Target, a Zn-ribbon domain-containing OB-fold protein from Actinomadura madurae (possibly one domain of it): MSGRARLSSYVINHVPAPGYAGDVPYVIAIVQLDEGPRMITNLVDVPPDPRALPLDLPLELVIEPRGDQALPLFRPVPEARP

Starting nanobody: EVQLVESGGGLVQAGDSLRLSCTASGRTLSGGLWAWFRQAPGKEREFVSVIYVIYGLYDYADSVRGRFSISADSAKNTVYLQMNSLKPEDTAVYYCAVSRNPRSINYWNLDNWDHWGQGTQVTVSS

A model of the two together, with the target as the first chain:
Amino acid sequence: MSGRARLSSYVINHVPAPGYAGDVPYVIAIVQLDEGPRMITNLVDVPPDPRALPLDLPLELVIEPRGDQALPLFRPVPEARP
Amino acid sequence: EVQLVESGGGLVQAGDSLRLSCTASGRTLSGGLWAWFRQAPGKEREFVSVIYVIYGLYDYADSVRGRFSISADSAKNTVYLQMNSLKPEDTAVYYCAVSRNPRSINYWNLDNWDHWGQGTQVTVSS
Repeated sequence: MSGRARLSSYVINHVPAPGYAGDVPYVIAIVQLDEGPRMITNLVDVPPDPRALPLDLPLELVIEPRGDQALPLFRPVPEARP
Repeated sequence: EVQLVESGGGLVQAGDSLRLSCTASGRTLSGGLWAWFRQAPGKEREFVSVIYVIYGLYDYADSVRGRFSISADSAKNTVYLQMNSLKPEDTAVYYCAVSRNPRSINYWNLDNWDHWGQGTQVTVSS
């Protein structure tokens, strides 16, 4: 797996879903993996602002530990981060 | 505790339309990510469509994009799959699935889905 993706669509959520422990606002995104499949994930290390979230924004994988699991999240590649 | 019941399958001819329903009990639609999968004889179960109801996010497998449409009616606790321009290759058992509180879900990974319905048969004759 390349660990690369592009932003397909997103929602900026200002009200936490039940059980969500992180800060609001946060970004929920559909991302297109370079390998072909799509997935829903959170974006990290990006302002939750439409100006920072253009279509096809290049993204890279970030593994977030969650207990005994590892969550694949995504962030803008370094060149695309503000 | 969550139970999913699919309905609306049947035998149709190529080019016809059909609407599948998935009614949930034990859980509201707002509590998760909901999907349709299908499995043709001798093939692996494959992703068809997904909806994240409370966020209005949805997606489709490329093979059905433009022909199928996913939707939800929270008052009826039901997710729908509208299937238009059906083709013989759409013949399969269609399954409804849900993932609780999804934070990161690869749709094509069957292990990401917590509950499955028993399926409804769709047969498209030429």

The site lies mostly on the target's strands, where hydrophobic Val11, Ile28, Ile30 and Ile40 accompany charged Arg38. The nanobody approaches mainly with its CDR2 and CDR3 loops, helped by CDR1's Leu33 and nearby framework residues. Numbering is sequential along each chain, not an antibody scheme.

Every structure and effect on binding here is a computational prediction, not a measurement. Each round makes swaps in the parent sequence, the best nanobody so far.

## Round 1: Positions 52 and 55

What does Tyr52Leu/Tyr55Val do in CDR2? The modelled interface improves, and both swaps are kept. Leu52 meets target Ile28 instead of Ile40. Val55 retains target Val11 and Ile28 but surrenders tyrosine's hydrogen bonds to Asn13 and Tyr26. Compact hydrophobic groups may suit this patch, though neither swap can be credited alone.

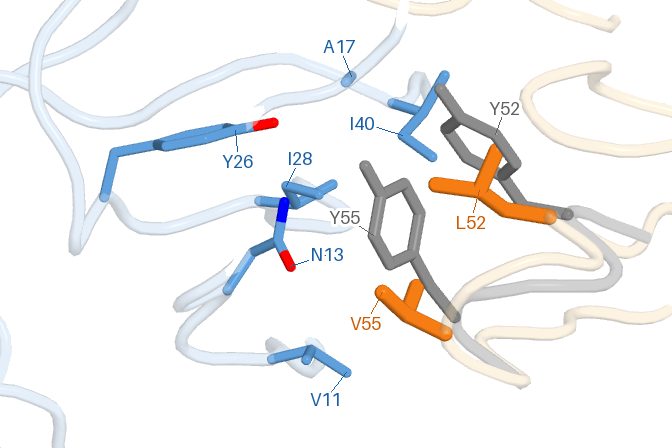
Tyr52Leu/Tyr55Val near target Val11, Ile28 and Ile40, with old side chains gray, new ones orange and target residues blue. In every panel, a dashed line is a polar contact in that particular model; the description keeps to bonds found in a majority of the models.

## Round 2: Positions 104 and 108

How does Ser104Asp/Trp108Tyr fare in CDR3? It is predicted to bind worse. Asp104 trades serine's hydrogen bond to target Pro72 for a backbone bond to Ile40. Tyr108 hydrogen-bonds to target Arg38 but leaves Pro37. Lost packing against the prolines may outweigh the new bonds.

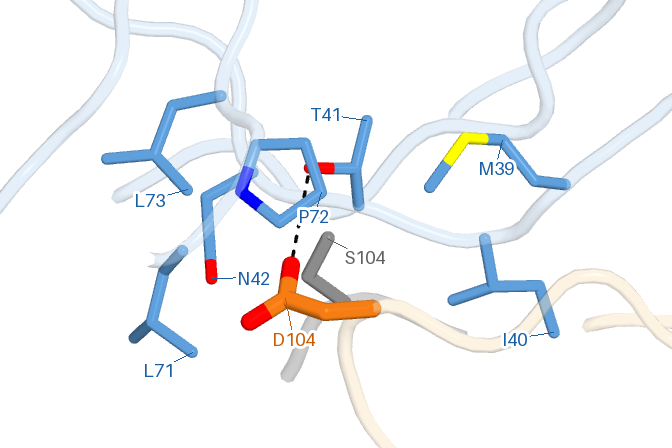
Ser104Asp beside target Ile40, Thr41 and Pro72.

## Round 3: Position 55

What follows from Val55Thr? The prediction is essentially level, so valine stays. Threonine, similar in shape but polar, holds target Val11 and lets go of Ile28, apparently at little cost.

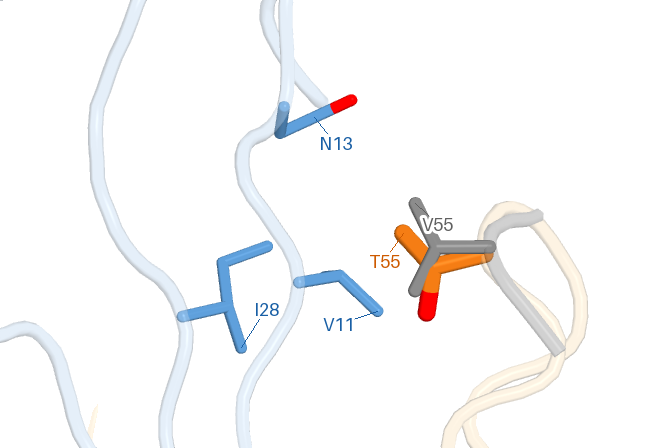
Val55Thr beside target Val11, Asn13 and Ile28.

## Round 4: Position 107

What happens with Tyr107Phe in CDR3? It comes out far ahead in the prediction and joins the parent sequence. The ring still lies against target Arg38, Met39 and Ile40, now reaches Ile30, and its backbone hydrogen-bonds to Arg38's. Removing the hydroxyl probably lets it settle into hydrophobic surroundings without burying a polar group.

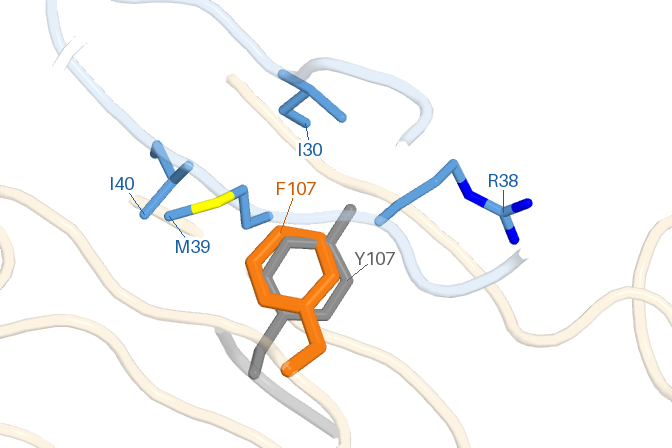
Tyr107Phe among target Ile30, Arg38, Met39 and Ile40.

## Round 5: Positions 33 and 107

And Leu33Ile/Phe107Leu? This is expected to be a weaker binder. Ile33 touches target Ile40 as leucine did, but Leu107 loses Ile30 and Met39, and the binder's Leu52 and Leu57 slip off Ile40. The smaller side chain at 107 plausibly underfills the ring's space.

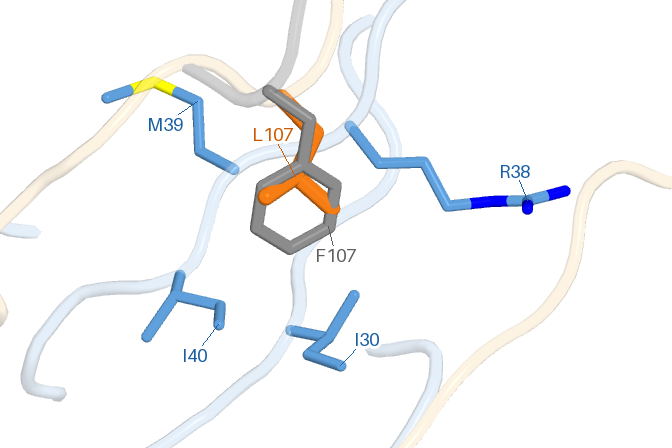
Phe107Leu among target Ile30, Arg38, Met39 and Ile40.

## Round 6: Positions 54 and 55

Where does Ile54Ala/Val55Leu leave CDR2? The modelled interface is about as good as before, and neither swap is kept. Ile54 only grazed target Pro18, so alanine forfeits little. Leu55 keeps target Val11 and exchanges Ile28 for Asn13, suggesting a tolerant position.

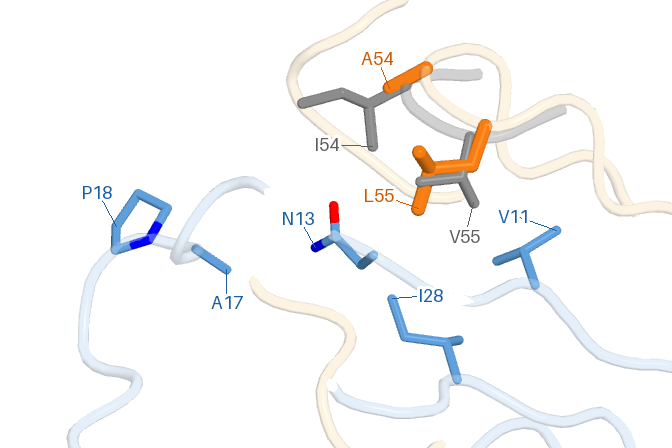
Ile54Ala/Val55Leu near target Val11, Asn13, Pro18 and Ile28.

## Round 7: Positions 52, 104 and 105

What comes of Leu52Tyr/Ser104Gly/Ile105Val? The trio is predicted to bind better and carries forward. The restored Tyr52 touches target Ile28 and Ile40, as leucine did in the parent sequence. Gly104 leaves target Pro72 and hydrogen-bonds through its backbone to Ile40 and Thr41. Val105 keeps its backbone bond to Ile40 but loses side-chain contact. Glycine may let CDR3 lie closer along the strand, though its contribution is not isolated.

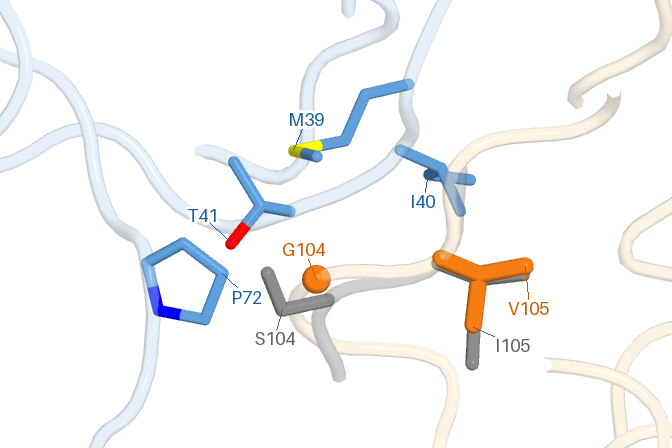
Ser104Gly/Ile105Val beside target Ile40, Thr41 and Pro72.

## Round 8: Positions 104 and 107

What is the effect of Gly104Ile/Phe107Ile? The modelled interface deteriorates sharply. Ile104 touches target Thr41, Leu71 and Pro72 but loses glycine's backbone bonds. Ile107 retains only target Arg38. Branched bulk at 104 may push the loop off the strand, while isoleucine probably cannot cover what the ring did.

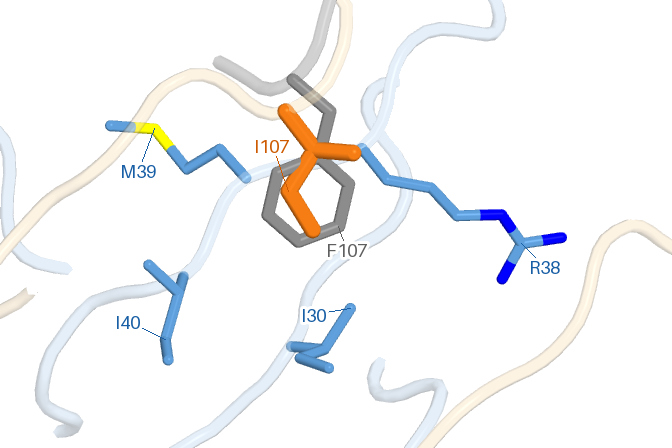
Phe107Ile among target Ile30, Arg38, Met39 and Ile40.

## Round 9: Positions 101 and 105

How about Asn101Thr/Val105Ile in CDR3? Predicted binding hardly moves, and the parent sequence stands. Thr101 drops asparagine's faint contact with target Gln69 and Leu71. Ile105 adds packing against target Ile40 and keeps the backbone bond, which may matter more than side-chain size here.

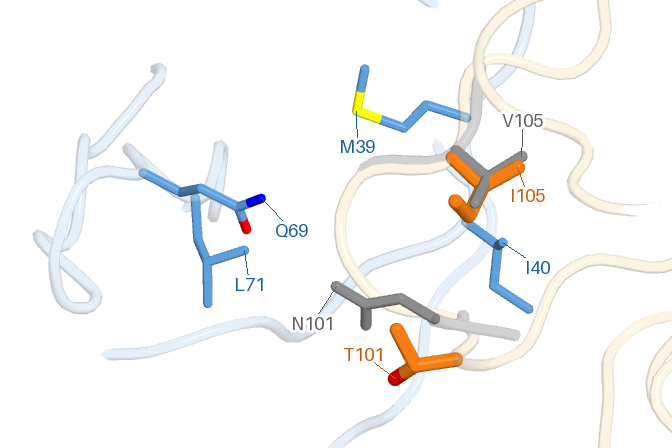
Asn101Thr/Val105Ile near target Ile40, Gln69 and Leu71.

## Round 10: Positions 57 and 107

What does Leu57Tyr/Phe107Leu bring? It falls far behind in the prediction. CDR2's Leu57 nestled among target Tyr10, Val11, Ile28, Ile30 and Ile40, whereas tyrosine reaches only Ile30. Leu107 again loses target Ile30 and Met39, and the nanobody shifts, breaking its Tyr60 backbone bond to Arg38. Tyrosine may be too bulky for leucine's niche, but both swaps could contribute.

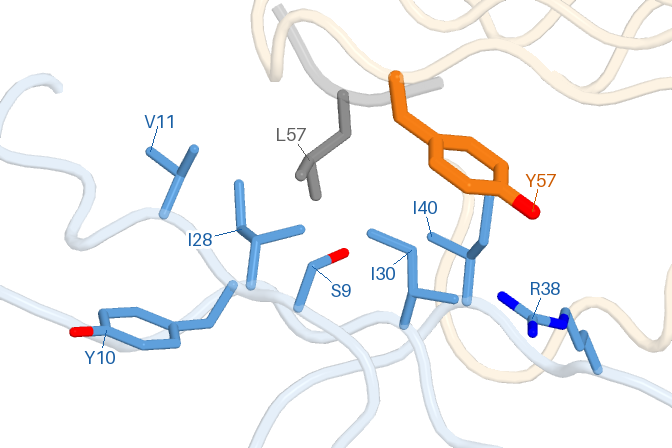
Leu57Tyr near target Tyr10, Val11, Ile28, Ile30 and Ile40.

## Round 11: Position 52

What about Tyr52Trp? It is expected to hurt. Tryptophan touches the same target Ile28 and Ile40, while the binder's Gly104 loses its bond to Thr41. The larger ring might crowd CDR3, but the contacts offer no clear explanation.

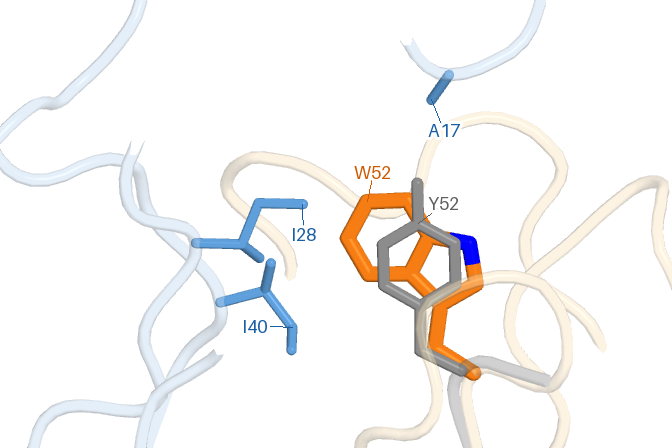
Tyr52Trp beside target Ala17, Ile28 and Ile40.

## Round 12: Positions 105 and 108

How does Val105Thr/Trp108Leu compare? It is predicted to bind much worse. Thr105 preserves the backbone bond to target Ile40, but Leu108 touches only Pro37, where tryptophan also covered Arg38. Losing that broad ring, or placing a hydroxyl near hydrophobic Ile40, could be responsible.

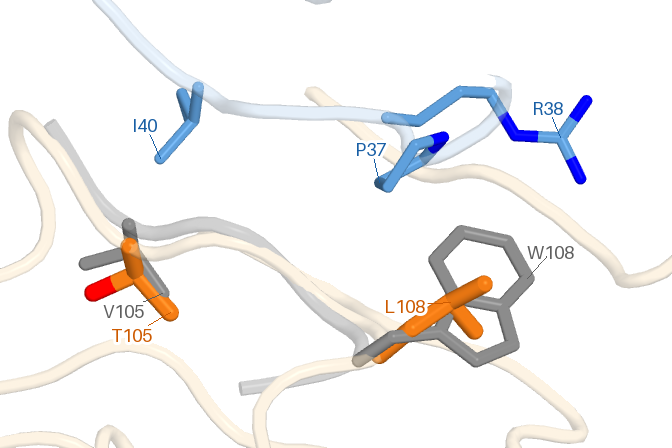
Val105Thr/Trp108Leu near target Pro37, Arg38 and Ile40.

## Round 13: Positions 102 and 103

What results from Pro102Arg/Arg103Trp in CDR3? A far weaker binder is expected. Arg102, like proline, merely brushes the target. Trp103 keeps target Asn42, adds Tyr20 and Thr41, and removes a positive charge near Arg66. These apparent gains leave the result unexplained, though losing proline's rigidity may unsettle the loop.

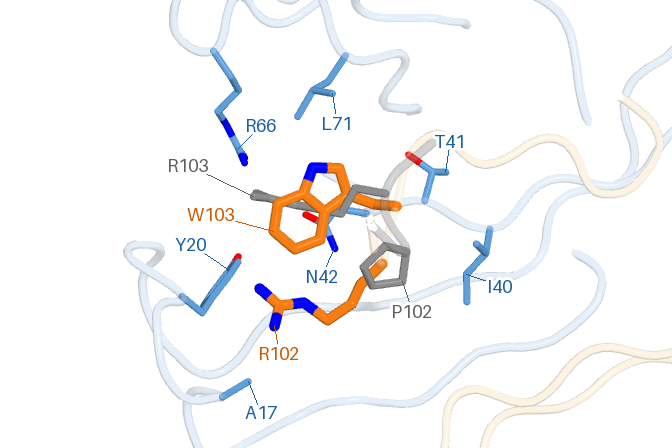
Pro102Arg/Arg103Trp near target Tyr20, Thr41, Asn42 and Arg66.

## Round 14: Positions 52 and 59

How does Tyr52Ile/Asp59Tyr turn out in CDR2? It lands far behind in the prediction, with no reliable placement on the target. Tyr52 had touched target Ile28 and Ile40, while Asp59 lay against Ile30 and formed a salt bridge with Arg38. Tyrosine cannot supply that negative charge, which is one plausible cause.

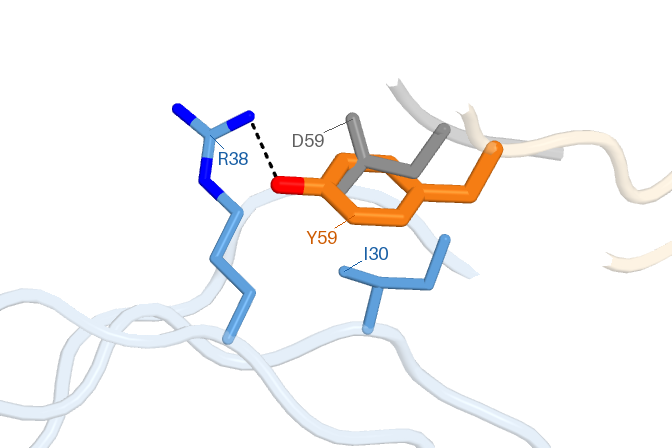
Asp59Tyr beside target Ile30 and Arg38.

## Round 15: Positions 58 and 59

What happens with Tyr58Asn/Asp59Asn? Predicted binding is much worse, and the binding position is again uncertain. Tyr58 only skimmed target Ile30, while Asn59 keeps aspartate's shape without its charge. With round 14, this points toward the salt bridge to target Arg38, although position 59 never changes alone.

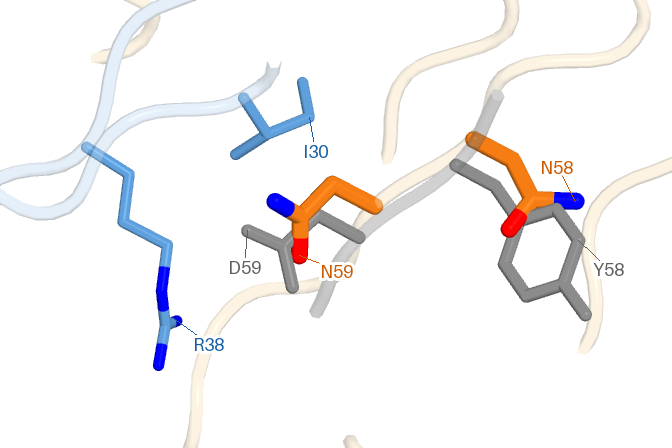
Tyr58Asn/Asp59Asn near target Ile30 and Arg38.

## Round 16: Positions 58 and 103

What does Tyr58Trp/Arg103Met do? The modelled interface improves, and both swaps are adopted. Trp58 makes the same glancing contact with target Ile30. Met103 removes the like charge near target Arg66 and spreads across Ile28, Ile40, Thr41, Asn42 and Leu71, although the binder's Tyr52 leaves Ile28 and its Gly104 loses Thr41. Flexible, hydrophobic methionine seems the likelier contributor, but is not tested separately.

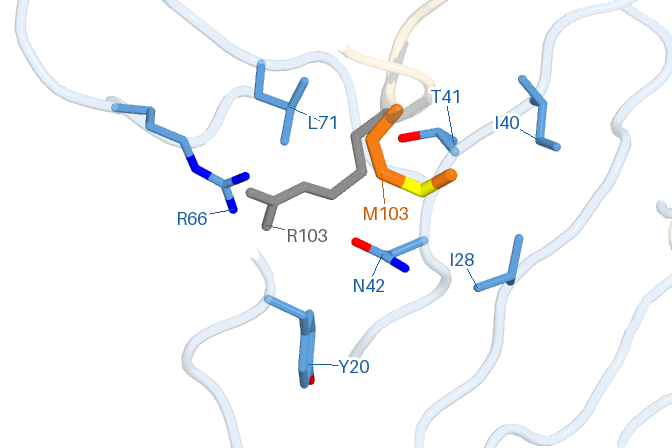
Arg103Met among target Ile28, Ile40, Asn42, Arg66 and Leu71.

## Round 17: Position 52

And Tyr52Arg? It is predicted to bind worse and is dropped. Arginine still touches target Ile40, but the binder's Met103 loses Ile28 and Ile40, despite extra contacts for its Leu57. A charge beside this hydrophobic cluster probably disturbs it.

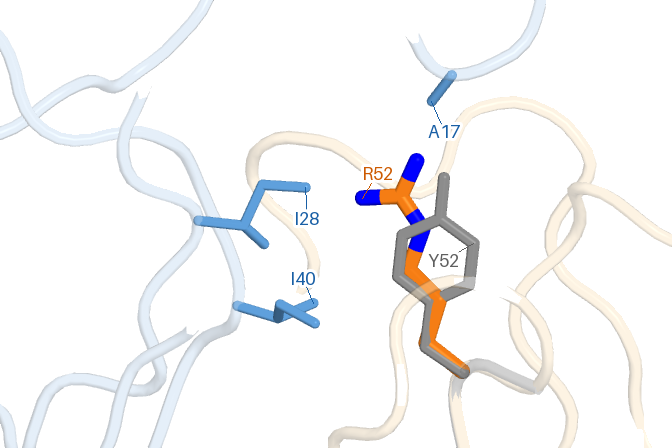
Tyr52Arg beside target Ala17, Ile28 and Ile40.

## The resulting nanobody

The best design, from round 16, carries Tyr55Val/Tyr58Trp/Arg103Met/Ser104Gly/Ile105Val/Tyr107Phe. It is predicted to bind far better than the start, with a confidently modelled interface.

Its sequence: EVQLVESGGGLVQAGDSLRLSCTASGRTLSGGLWAWFRQAPGKEREFVSVIYVIVGLWDYADSVRGRFSISADSAKNTVYLQMNSLKPEDTAVYYCAVSRNPMGVNFWNLDNWDHWGQGTQVTVSS

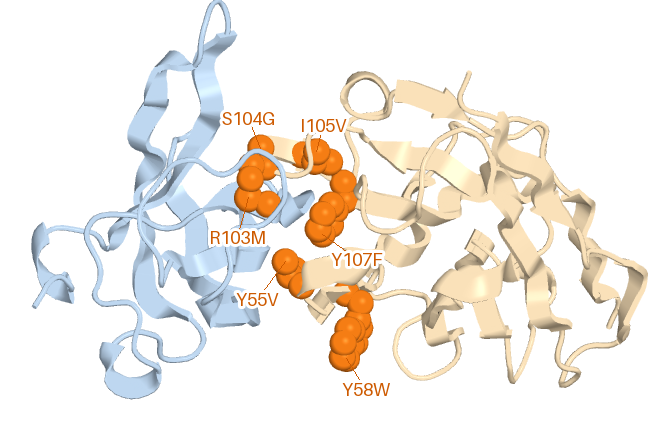
The final complex, with the target pale blue, the binder pale orange and side chains that differ from the start as orange spheres.

## What this target wants

The predictions favor hydrophobic cover over target Ile28, Ile30 and Ile40. Phenylalanine at binder position 107 has the clearest support, alongside Leu57, flexible Met103 and Tyr52. Along the target strand, they favor Gly104 and either valine or isoleucine at 105, with backbone bonds to Ile40. Around target Arg38, they favor the negative charge of binder Asp59 and the broad ring of Trp108, with framework Asp62 adding a salt bridge. Binder positions 54, 55 and 101 appear more forgiving.

The predictions argue against a hydroxyl on the ring at 107 and against tryptophan or arginine at 52. With less certainty, because the swaps come in pairs, they also disfavor aliphatic residues at 107, tyrosine at 57, aspartate or isoleucine at 104, smaller residues at 108, Pro102Arg/Arg103Trp and an uncharged residue at 59.